# Reading an antibody interface with a DUF433 protein

The target is a bacterial DUF433 domain-containing protein: MNMNPIIKHISVNPNVCFGKPCIHGTRIWVSLILDFLANGTTIQEILEEYPQLSMEDIYAVFAYGAEMSRQRYVELPFEVVA

The starting binder is an antibody Fv: VH: QVQLVQSGAEVKKPGSSVKVSCKASGGSISYGAVSWVRQAPGQGLEWMGWIMSLYEMDNYAQKFQGRVIITADESSNTAYMELNSLKSEDTAVYYCAKGETTRRNGYPPSFPSLFPIWGQGTMVTVSS VL: DIVLTQTPLSLPVSLGDQASISCRSSQSVLDSNRKSYLHWYLQKPGQSPKLLIYKVSNRASGVPDRFSGSGSGTDFTLKISRVEAEDLGVYFCSQADRDRILTFGAGTKLELK

Folding the sequences together gives this model.
């Protein structure tokens, strides 16, 4: 799996997301997006509700989920708070 | 169908605190947003804050920042709103409201900005 | 914070009338061609608010088609094509900003003449 999309869009920061995987530069947990999708919320509805997100962020969430389901280690960049 | 049942009316003295409960049935309180909204007698609706406890997300209206604490307890399926340092101006009906999960059975709500499900309201009266 | 200005504050009607309620936002709810964030609630006397219209123009479950919502930018309208007795009450618009800070309009009381 190509790790570059995940690393570019998903990060951790203990001060922003309690150390959970989040969309880079936001307080939005990757798990929130996955739960929306699992409950039938469309990608369009997610992007309308969270306008700071891009389609590329959604693709990174899918890639992260796929990698985690393979039980592979995914090293996420630590986001330095600006 | 998710339903929200709130605790009963309370009479409080100025300077004290009140903690109103909001119990969910037919779905999880921890999934999606729970908002608290109050309405003083004869007045409009005033938003106080919301939580999405499963995702450790919240926000509060600036007016209530530092006086209100909104929490949820997954084991009892109940949300709480605690308002401290009560004043007579805090006399109001307090509503809990929950985001909708209607498109899918019992799973998290889609939008923290939208509240289709409301509790019956709890009258809190602050008087000396 | 966003300010929502509703007009009129009181709207006397006869049953069967068409009614129109306005909500103006101090800040546009559209960003990059999106309809989002503006919702309408109805509070009947002695009851909790109930969702009526979400995301500008979508009727909530069980809401009759005599209710319609429209608008864009900062100006939004709720219309009732033929007022019935069960439509009486106070109508509130609501909006959330990008940080999910919610605001309600002051309300429009729909009442009999």
């Amino acid at each position: 799996m190509n790790m570059n999309p995940i690393i570019k869009h998903i990060s951790v920061n203990p001060n922003v997301c309690f150390g959970k995987p989040c969309i880079h530069g936001t307080r939005i947990w990757v798990s929130l997006i996955l739960d929306f999708l699992a409950n039938g919320t469309t990608i369009q509805e997610i992007l309308e509700e969270y306008p700071q997100l891009s389609m590329e962020d959604i693709y990174a969430v899918f890639a992260y989920g796929a990698e985690m389901s393979r039980q592979r280690y995914v090293e996420l960049p630590f986001e330095v708070v600006a | 169908q998710v339903q929200l049942v709130q605790s009963g009316a309370e009479v409080k003295k100025p300077g004290s605190s009140v903690k109103v409960s909001c119990k969910a049935s037919g779905g999880s309180i921890s999934y999606g947003a729970v908002s608290w909204v109050r309405q003083a007698p004869g007045q409009g609706l005033e938003w106080m804050g919301w939580i999405m406890s499963l995702y450790e997300m919240d926000n509060y209206a600036q007016k209530f920042q530092g006086r209100v604490i909104i929490t949820a307890d997954e084991s009892s399926n109940t949300a709480y709103m605690e308002l401290n340092s009560l004043k007579s101006e805090d006399t109001a009906v307090y509503y809990c409201a929950k985001g909708e999960t209607t498109r899918r059975n019992g799973y998290p709500p889609s939008f923290p900005s939208l509240f289709p499900i409301w509790g019956q309201g709890t009258m809190v009266t602050v008087s000396s | 914070d966003i300010v929502l200005t509703q007009t009129p504050l009181s709207l006397p009607v006869s049953l069967g009338d068409q009614a129109s309620i306005s909500c103006r936002s101090s800040q546009s709810v559209l960003d990059s061609n999106r309809k989002s964030y503006l919702h309408w609630y109805l509070q009947k006397p002695g009851q909790s608010p109930k969702l009526l219209i979400y995301k500008v123009s979508n009727r909530a479950s069980g809401v009759p088609d005599r209710f319609s919502g429209s608008g864009s930018g900062t100006d939004f309208t709720l219309k009732i094509s033929r007022v019935e007795a069960e439509d009486l009450g106070v109508y509130f618009c609501s909006q959330a900003d990008r940080d999910r800070i919610l605001t309600f309009g002051a309300g429009t009381k729909l009442e009999l003449k």

Binder residues carry HC (heavy chain) or LC (light chain) and are numbered sequentially along each chain; unprefixed residues belong to the target. All structures and binding effects here are computed, and only experiments could confirm them.

The site is largely helical, mixing hydrophobic Leu32 and Phe36 with polar Asn39 and acidic Asp35, Glu45, Glu48 and Glu49. Its loops contribute Phe18, Trp29, Tyr50 and Pro51. Initially, CDR-H2 lies against Trp29, Leu32 and Asp35, while CDR-H3 and the light chain gather around the glutamates.

## Trial 1

What happens with phenylalanine in place of HC Tyr55, asparagine in place of HC Asp58, arginine in place of LC Tyr37 and serine in place of LC Arg100?

The combination is predicted to destabilize the complex. No reliable pose emerges, but phenylalanine lacks the hydroxyl for hydrogen bonding to Asp35, and serine cannot reproduce LC Arg100's salt bridge to Glu49. Either could matter.

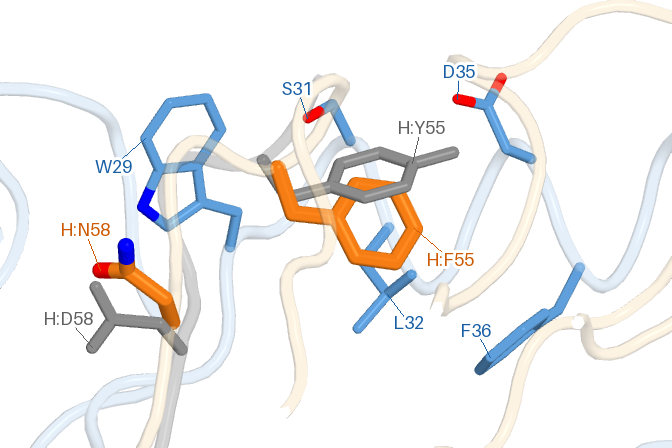
Phenylalanine at HC 55 and asparagine at HC 58 are overlaid on the earlier pose near Leu32 and Asp35, with old side chains gray, new ones orange and target residues blue. Only one of the repeated predictions is pictured each time, with dashes for its possible hydrogen bonds; the discussion ignores those that don't recur across predictions.

## Trial 2

How about phenylalanine in place of HC Leu54, glycine in place of HC Glu56, serine in place of HC Tyr107 and arginine in place of HC Ser110?

The predicted loss is large. HC Glu56 rests against Phe18 and Trp29 in the parent sequence, while the others make little contact. The variant cannot be placed confidently, leaving the cause open.

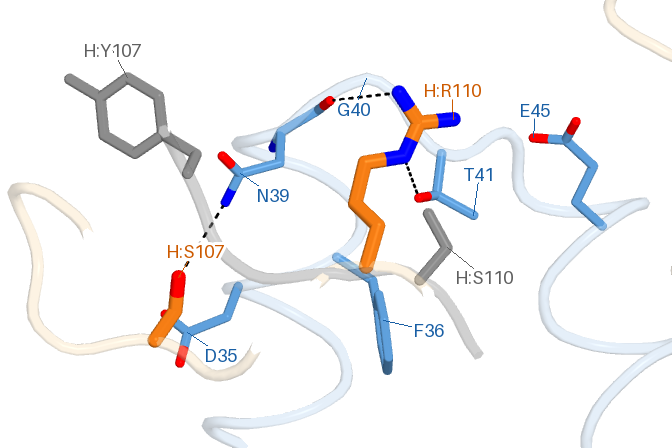
Arginine at HC 110 and serine at HC 107 appear with Phe36 and Asn39.

## Trial 3

Does tyrosine in place of HC Pro108, with leucine in place of HC Phe111, help?

This pair underperforms in silico. HC Phe111 packs against Glu45 and Glu49, whereas the proline has no steady contact. Altered packing or a looser loop may be responsible, though the new pose is uncertain.

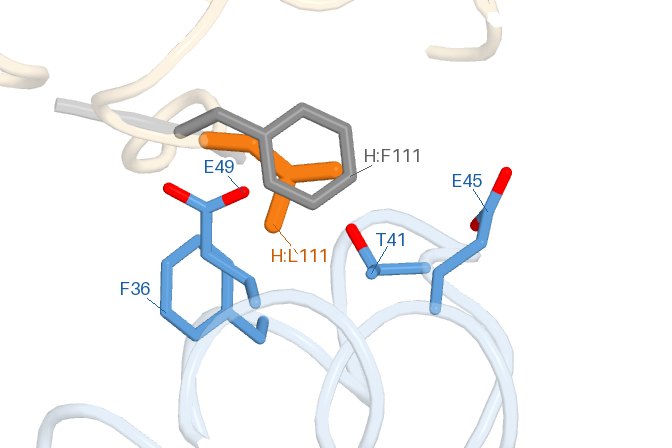
Leucine at HC 111 is shown with Phe36, Glu45 and Glu49.

## Trial 4

What of lysine in place of HC Pro109 and isoleucine in place of HC Phe111?

The modelled interaction gets weaker. Again a proline without steady contacts disappears along with the ring facing the glutamates, and no dependable structure explains the result.

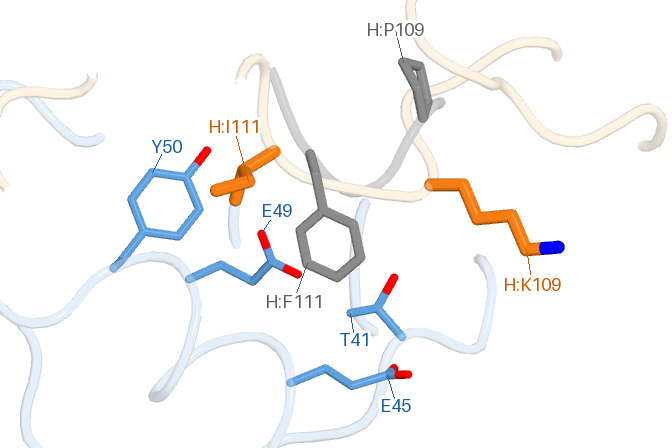
Isoleucine at HC 111 and lysine at HC 109 appear with Glu45 and Glu49.

## Trial 5

Where does asparagine in place of LC Arg98, with lysine in place of LC Arg100, take us?

It brings a predicted gain and becomes the parent sequence. Lysine preserves the salt bridge and backbone hydrogen bond to Glu49, plus packing against Glu49 and Tyr50, so either cation seems to suit this acid. LC 98 only grazes Pro51 before and after. These unchanged contacts do not explain the gain.

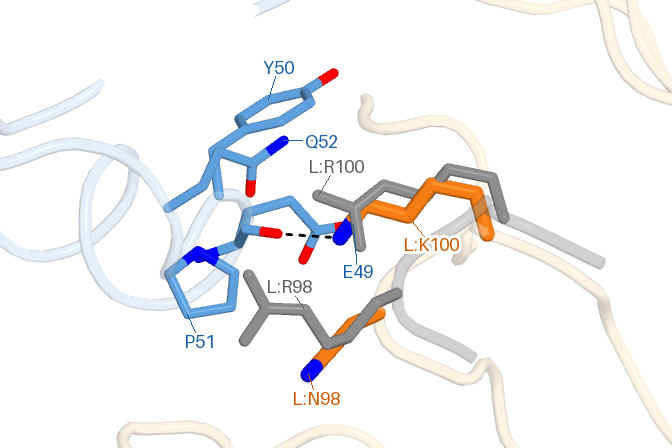
Lysine at LC 100 and asparagine at LC 98 are drawn with Glu49, Tyr50 and Pro51.

## Trial 6

What follows from phenylalanine in place of HC Arg103 and arginine in place of LC Lys55?

The mutations are predicted to be deleterious. HC Arg103 pairs with Glu45 and hydrogen bonds to Gly40's backbone, while LC Lys55 now only brushes the target. Phenylalanine's side chain can make neither bond, a plausible cause, although the pose is unresolved.

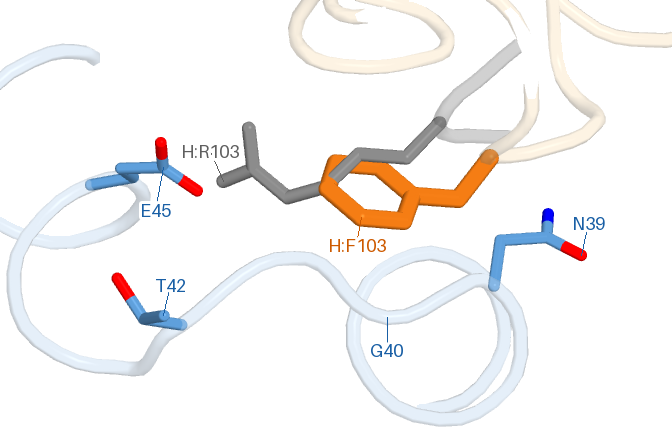
Phenylalanine at HC 103 appears with Gly40 and Glu45.

## Trial 7

How does glycine in place of HC Leu54 fare alongside histidine in place of LC Tyr37?

The variant outperforms in silico, and both mutations are kept. Histidine retains tyrosine's packing and backbone hydrogen bond at Glu48, adding packing and a hydrogen bond to Glu49. Its compact polar ring may suit these acids. HC 54 remains marginal to the interface.

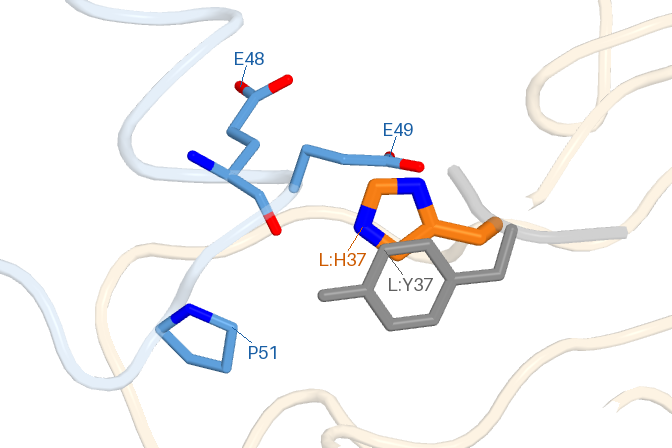
Histidine at LC 37 is shown with Glu48 and Glu49.

## Trial 8

Would phenylalanine in place of HC Tyr55 and glutamine in place of LC Arg34 improve matters?

Here we get a predicted loss. Phenylalanine trades Trp29 packing for Phe36 and loses the Asp35 hydrogen bond, while glutamine gives up Glu48 and Pro51. HC Glu56 also loses its packing, and new contacts elsewhere apparently cannot compensate.

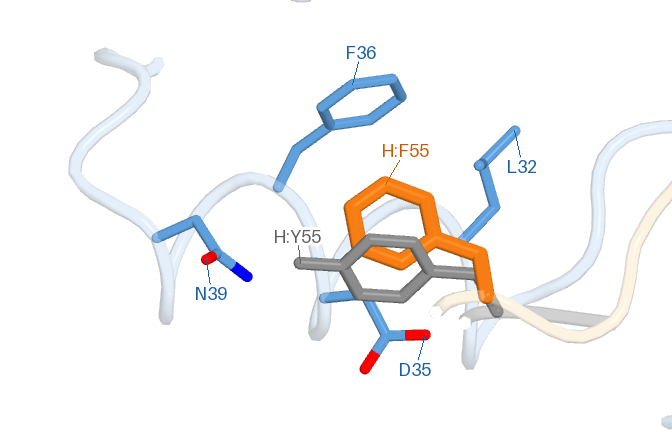
Phenylalanine at HC 55 appears with Asp35 and Phe36, the old binder overlaid on the new pose.

## Trial 9

What do you expect from glycine in place of HC Pro109 and glutamine in place of HC Ser113?

Together they are predicted to destabilize the complex. By now the proline nestles against Leu32, Asp35 and Phe36, packing that glycine loses. Glutamine preserves the Glu49 hydrogen bond, but light-chain bonds to Glu48 disappear, suggesting effects beyond the loop.

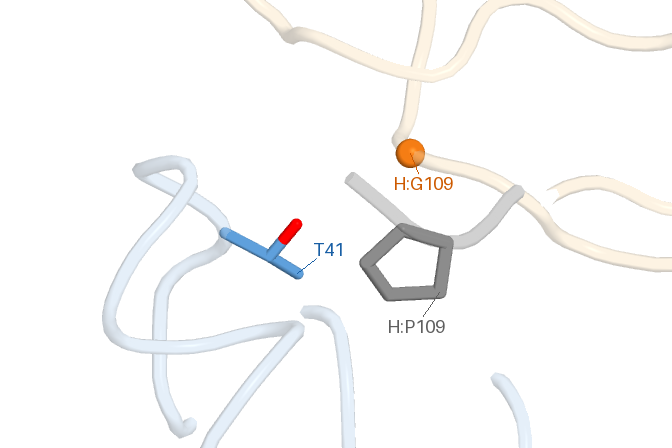
Glycine at HC 109 appears with Thr41, the old binder overlaid on the new pose.

## Trial 10

And arginine in place of HC Tyr55, with lysine in place of HC Arg104?

The modelled interaction gets much weaker. Despite its complementary charge, arginine scarcely reaches Asp35, forfeiting tyrosine's hydrogen bond and its packing against Trp29, Leu32 and Asp35. Lysine loses contact with Asn39. Charge alone seems a poor substitute for fit.

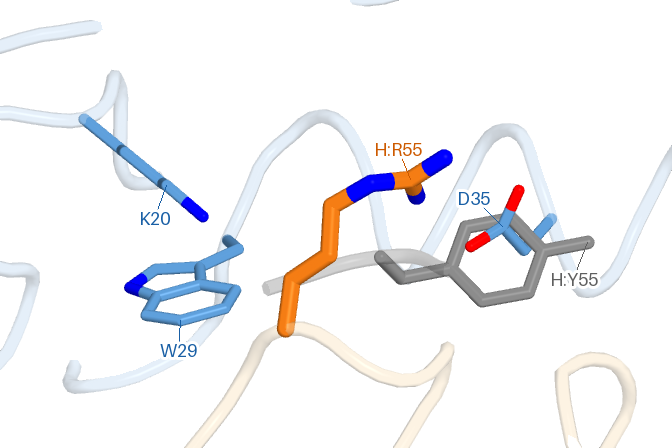
Arginine at HC 55 appears with Lys20, Trp29 and Asp35, the old binder overlaid on the new pose.

## Trial 11

What comes of glutamine in place of HC Gly32, asparagine in place of HC Thr101, isoleucine in place of HC Phe111 and arginine in place of LC Asp31?

The set is predicted to be beneficial and carries forward. Asparagine's amide adds a hydrogen bond to Asn39's backbone. Isoleucine keeps Phe36 and Glu49 but releases Thr41, Glu45 and Tyr50, and the other two positions have no steady contact. The new bond may offset lost packing and LC Lys55's lost salt bridge to Glu48, but no mutation is tested alone.

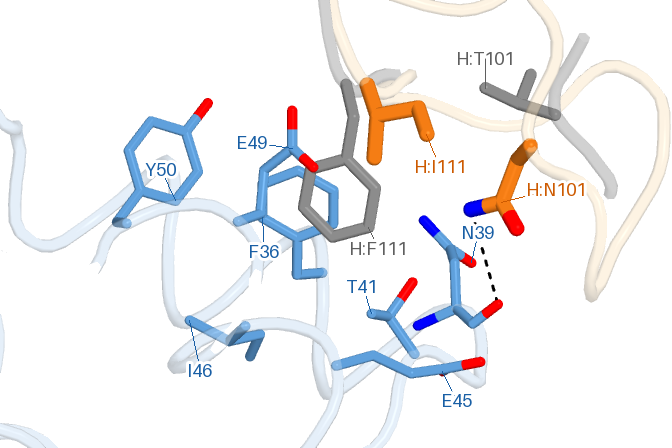
Isoleucine at HC 111 and asparagine at HC 101 are drawn with Phe36, Asn39 and Glu49.

## Trial 12

Does glycine in place of HC Glu56, with leucine in place of HC Thr102, pay off?

The pair is predicted to stabilize the complex and joins the parent sequence. Glycine largely relinquishes Phe18 and Trp29, HC Tyr55 gains Ser31, and HC 102 still has no steady partner. Removing a carboxylate from an aromatic surface may help, although the same mutation accompanies trial 2's large predicted loss, so context probably matters.

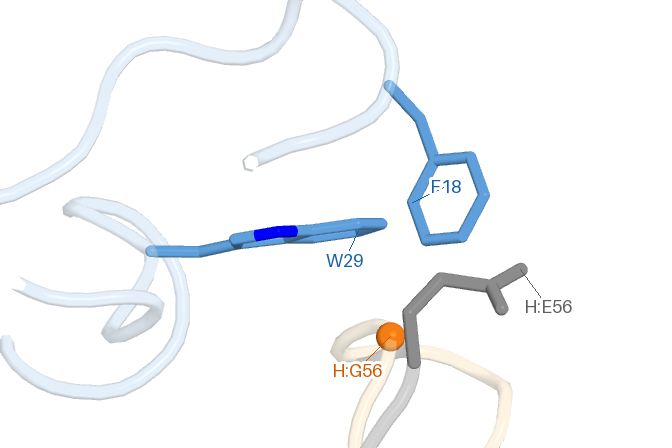
Glycine at HC 56 is shown with Phe18 and Trp29.

## Trial 13

What about leucine in place of both HC Met52 and HC Gly56, serine in place of HC Pro109 and valine in place of HC Ile111?

This variant underperforms badly in silico. HC Leu56 engages Phe18, Trp29 and Arg27, while HC 52 stays peripheral. However, serine loses proline's packing, valine loses Phe36, and the pose shifts. HC Arg103's salt bridge to Glu45 and HC Arg104's hydrogen bond to Asn39 also break, and these losses probably outweigh the new contacts.

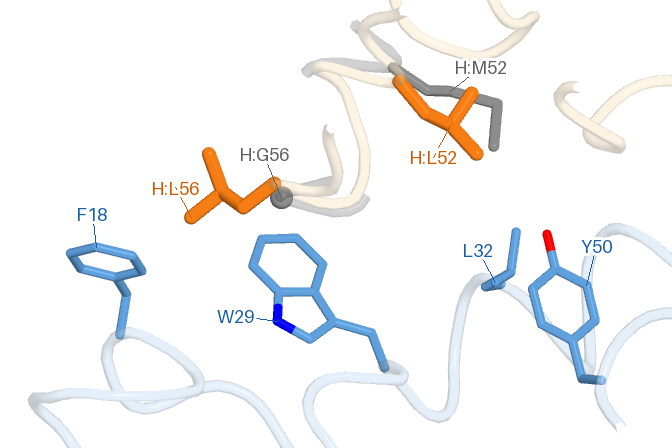
Leucines at HC 56 and HC 52 appear with Phe18, Trp29 and Leu32.

## Trial 14

How does the complex respond to leucine in place of HC Arg103 and asparagine in place of HC Tyr107?

The result is a predicted loss. Uncharged leucine cannot pair with Glu45, and the smaller asparagine hardly reaches Asn39, where tyrosine packs. HC Arg104's hydrogen bond to Asn39 disappears too, so several changes could contribute.

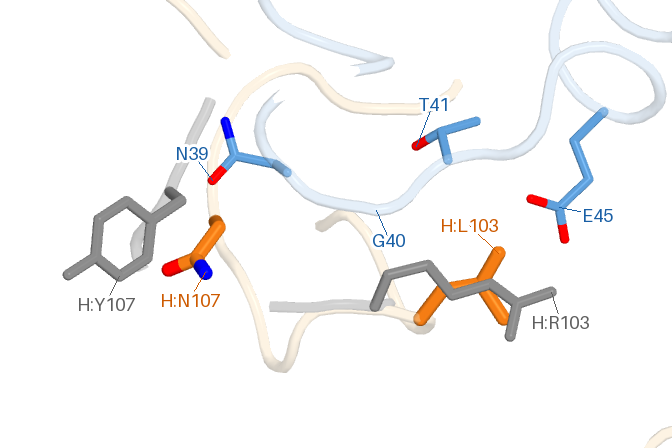
Leucine at HC 103 and asparagine at HC 107 are drawn with Asn39 and Glu45.

## Trial 15

What if we put leucine in place of both HC Arg103 and HC Pro108?

This is predicted to be deleterious. The Glu45 salt bridge vanishes, HC 108 exchanges its backbone hydrogen bond to Asn39 for packing, and HC Arg104 and HC Tyr107 let go of Asn39. Nonpolar contact apparently cannot replace this polar network.

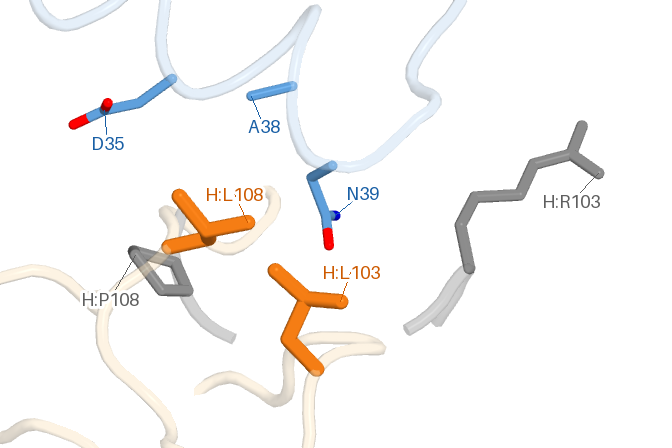
Leucines at HC 103 and HC 108 appear with Asp35, Ala38 and Asn39, the old binder overlaid on the new pose.

## What this target wants

The best design combines trials 5, 7, 11 and 12, far outperforms the start in silico, and has a confidently predicted interface: VH: QVQLVQSGAEVKKPGSSVKVSCKASGGSISYQAVSWVRQAPGQGLEWMGWIMSGYGMDNYAQKFQGRVIITADESSNTAYMELNSLKSEDTAVYYCAKGENLRRNGYPPSIPSLFPIWGQGTMVTVSS VL: DIVLTQTPLSLPVSLGDQASISCRSSQSVLRSNRKSHLHWYLQKPGQSPKLLIYKVSNRASGVPDRFSGSGSGTDFTLKISRVEAEDLGVYFCSQADNDKILTFGAGTKLELK

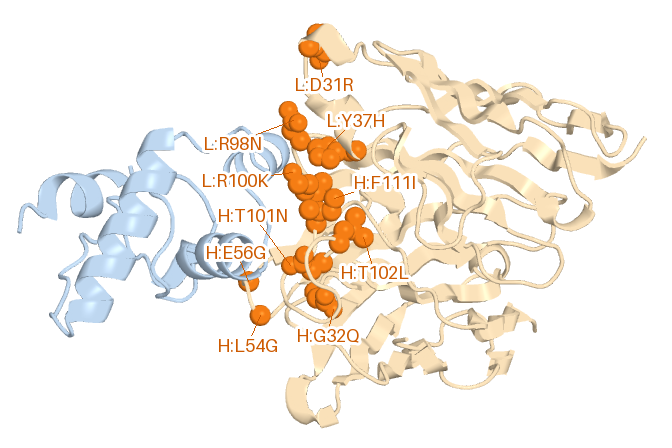
The final complex shows the target in pale blue, the binder in pale orange and side chains differing from the start as orange spheres.

Because mutations always arrive together, preferences at single positions are inferences. Facing the glutamates, the predictions favor cations and hydrogen-bond donors: HC Arg103 at Glu45, LC Lys100 and LC His37 at Glu49, and LC Asn33 at Glu48's backbone. Around Leu32, Asp35 and Phe36, they favor a hydroxyl-bearing ring at HC Tyr55 and compact nonpolar packing from HC Pro109 and HC Ile111. Asn39 takes hydrogen bonds from HC Asn101, HC Arg104 and the HC Pro108 backbone, with HC Tyr107 packed alongside.

The predictions accommodate glycine at HC 54 and HC 56, but disfavor combinations that replace HC Tyr55, remove either CDR-H3 proline at HC 108 or HC 109, or strip the positive charge from HC 103 or LC 100.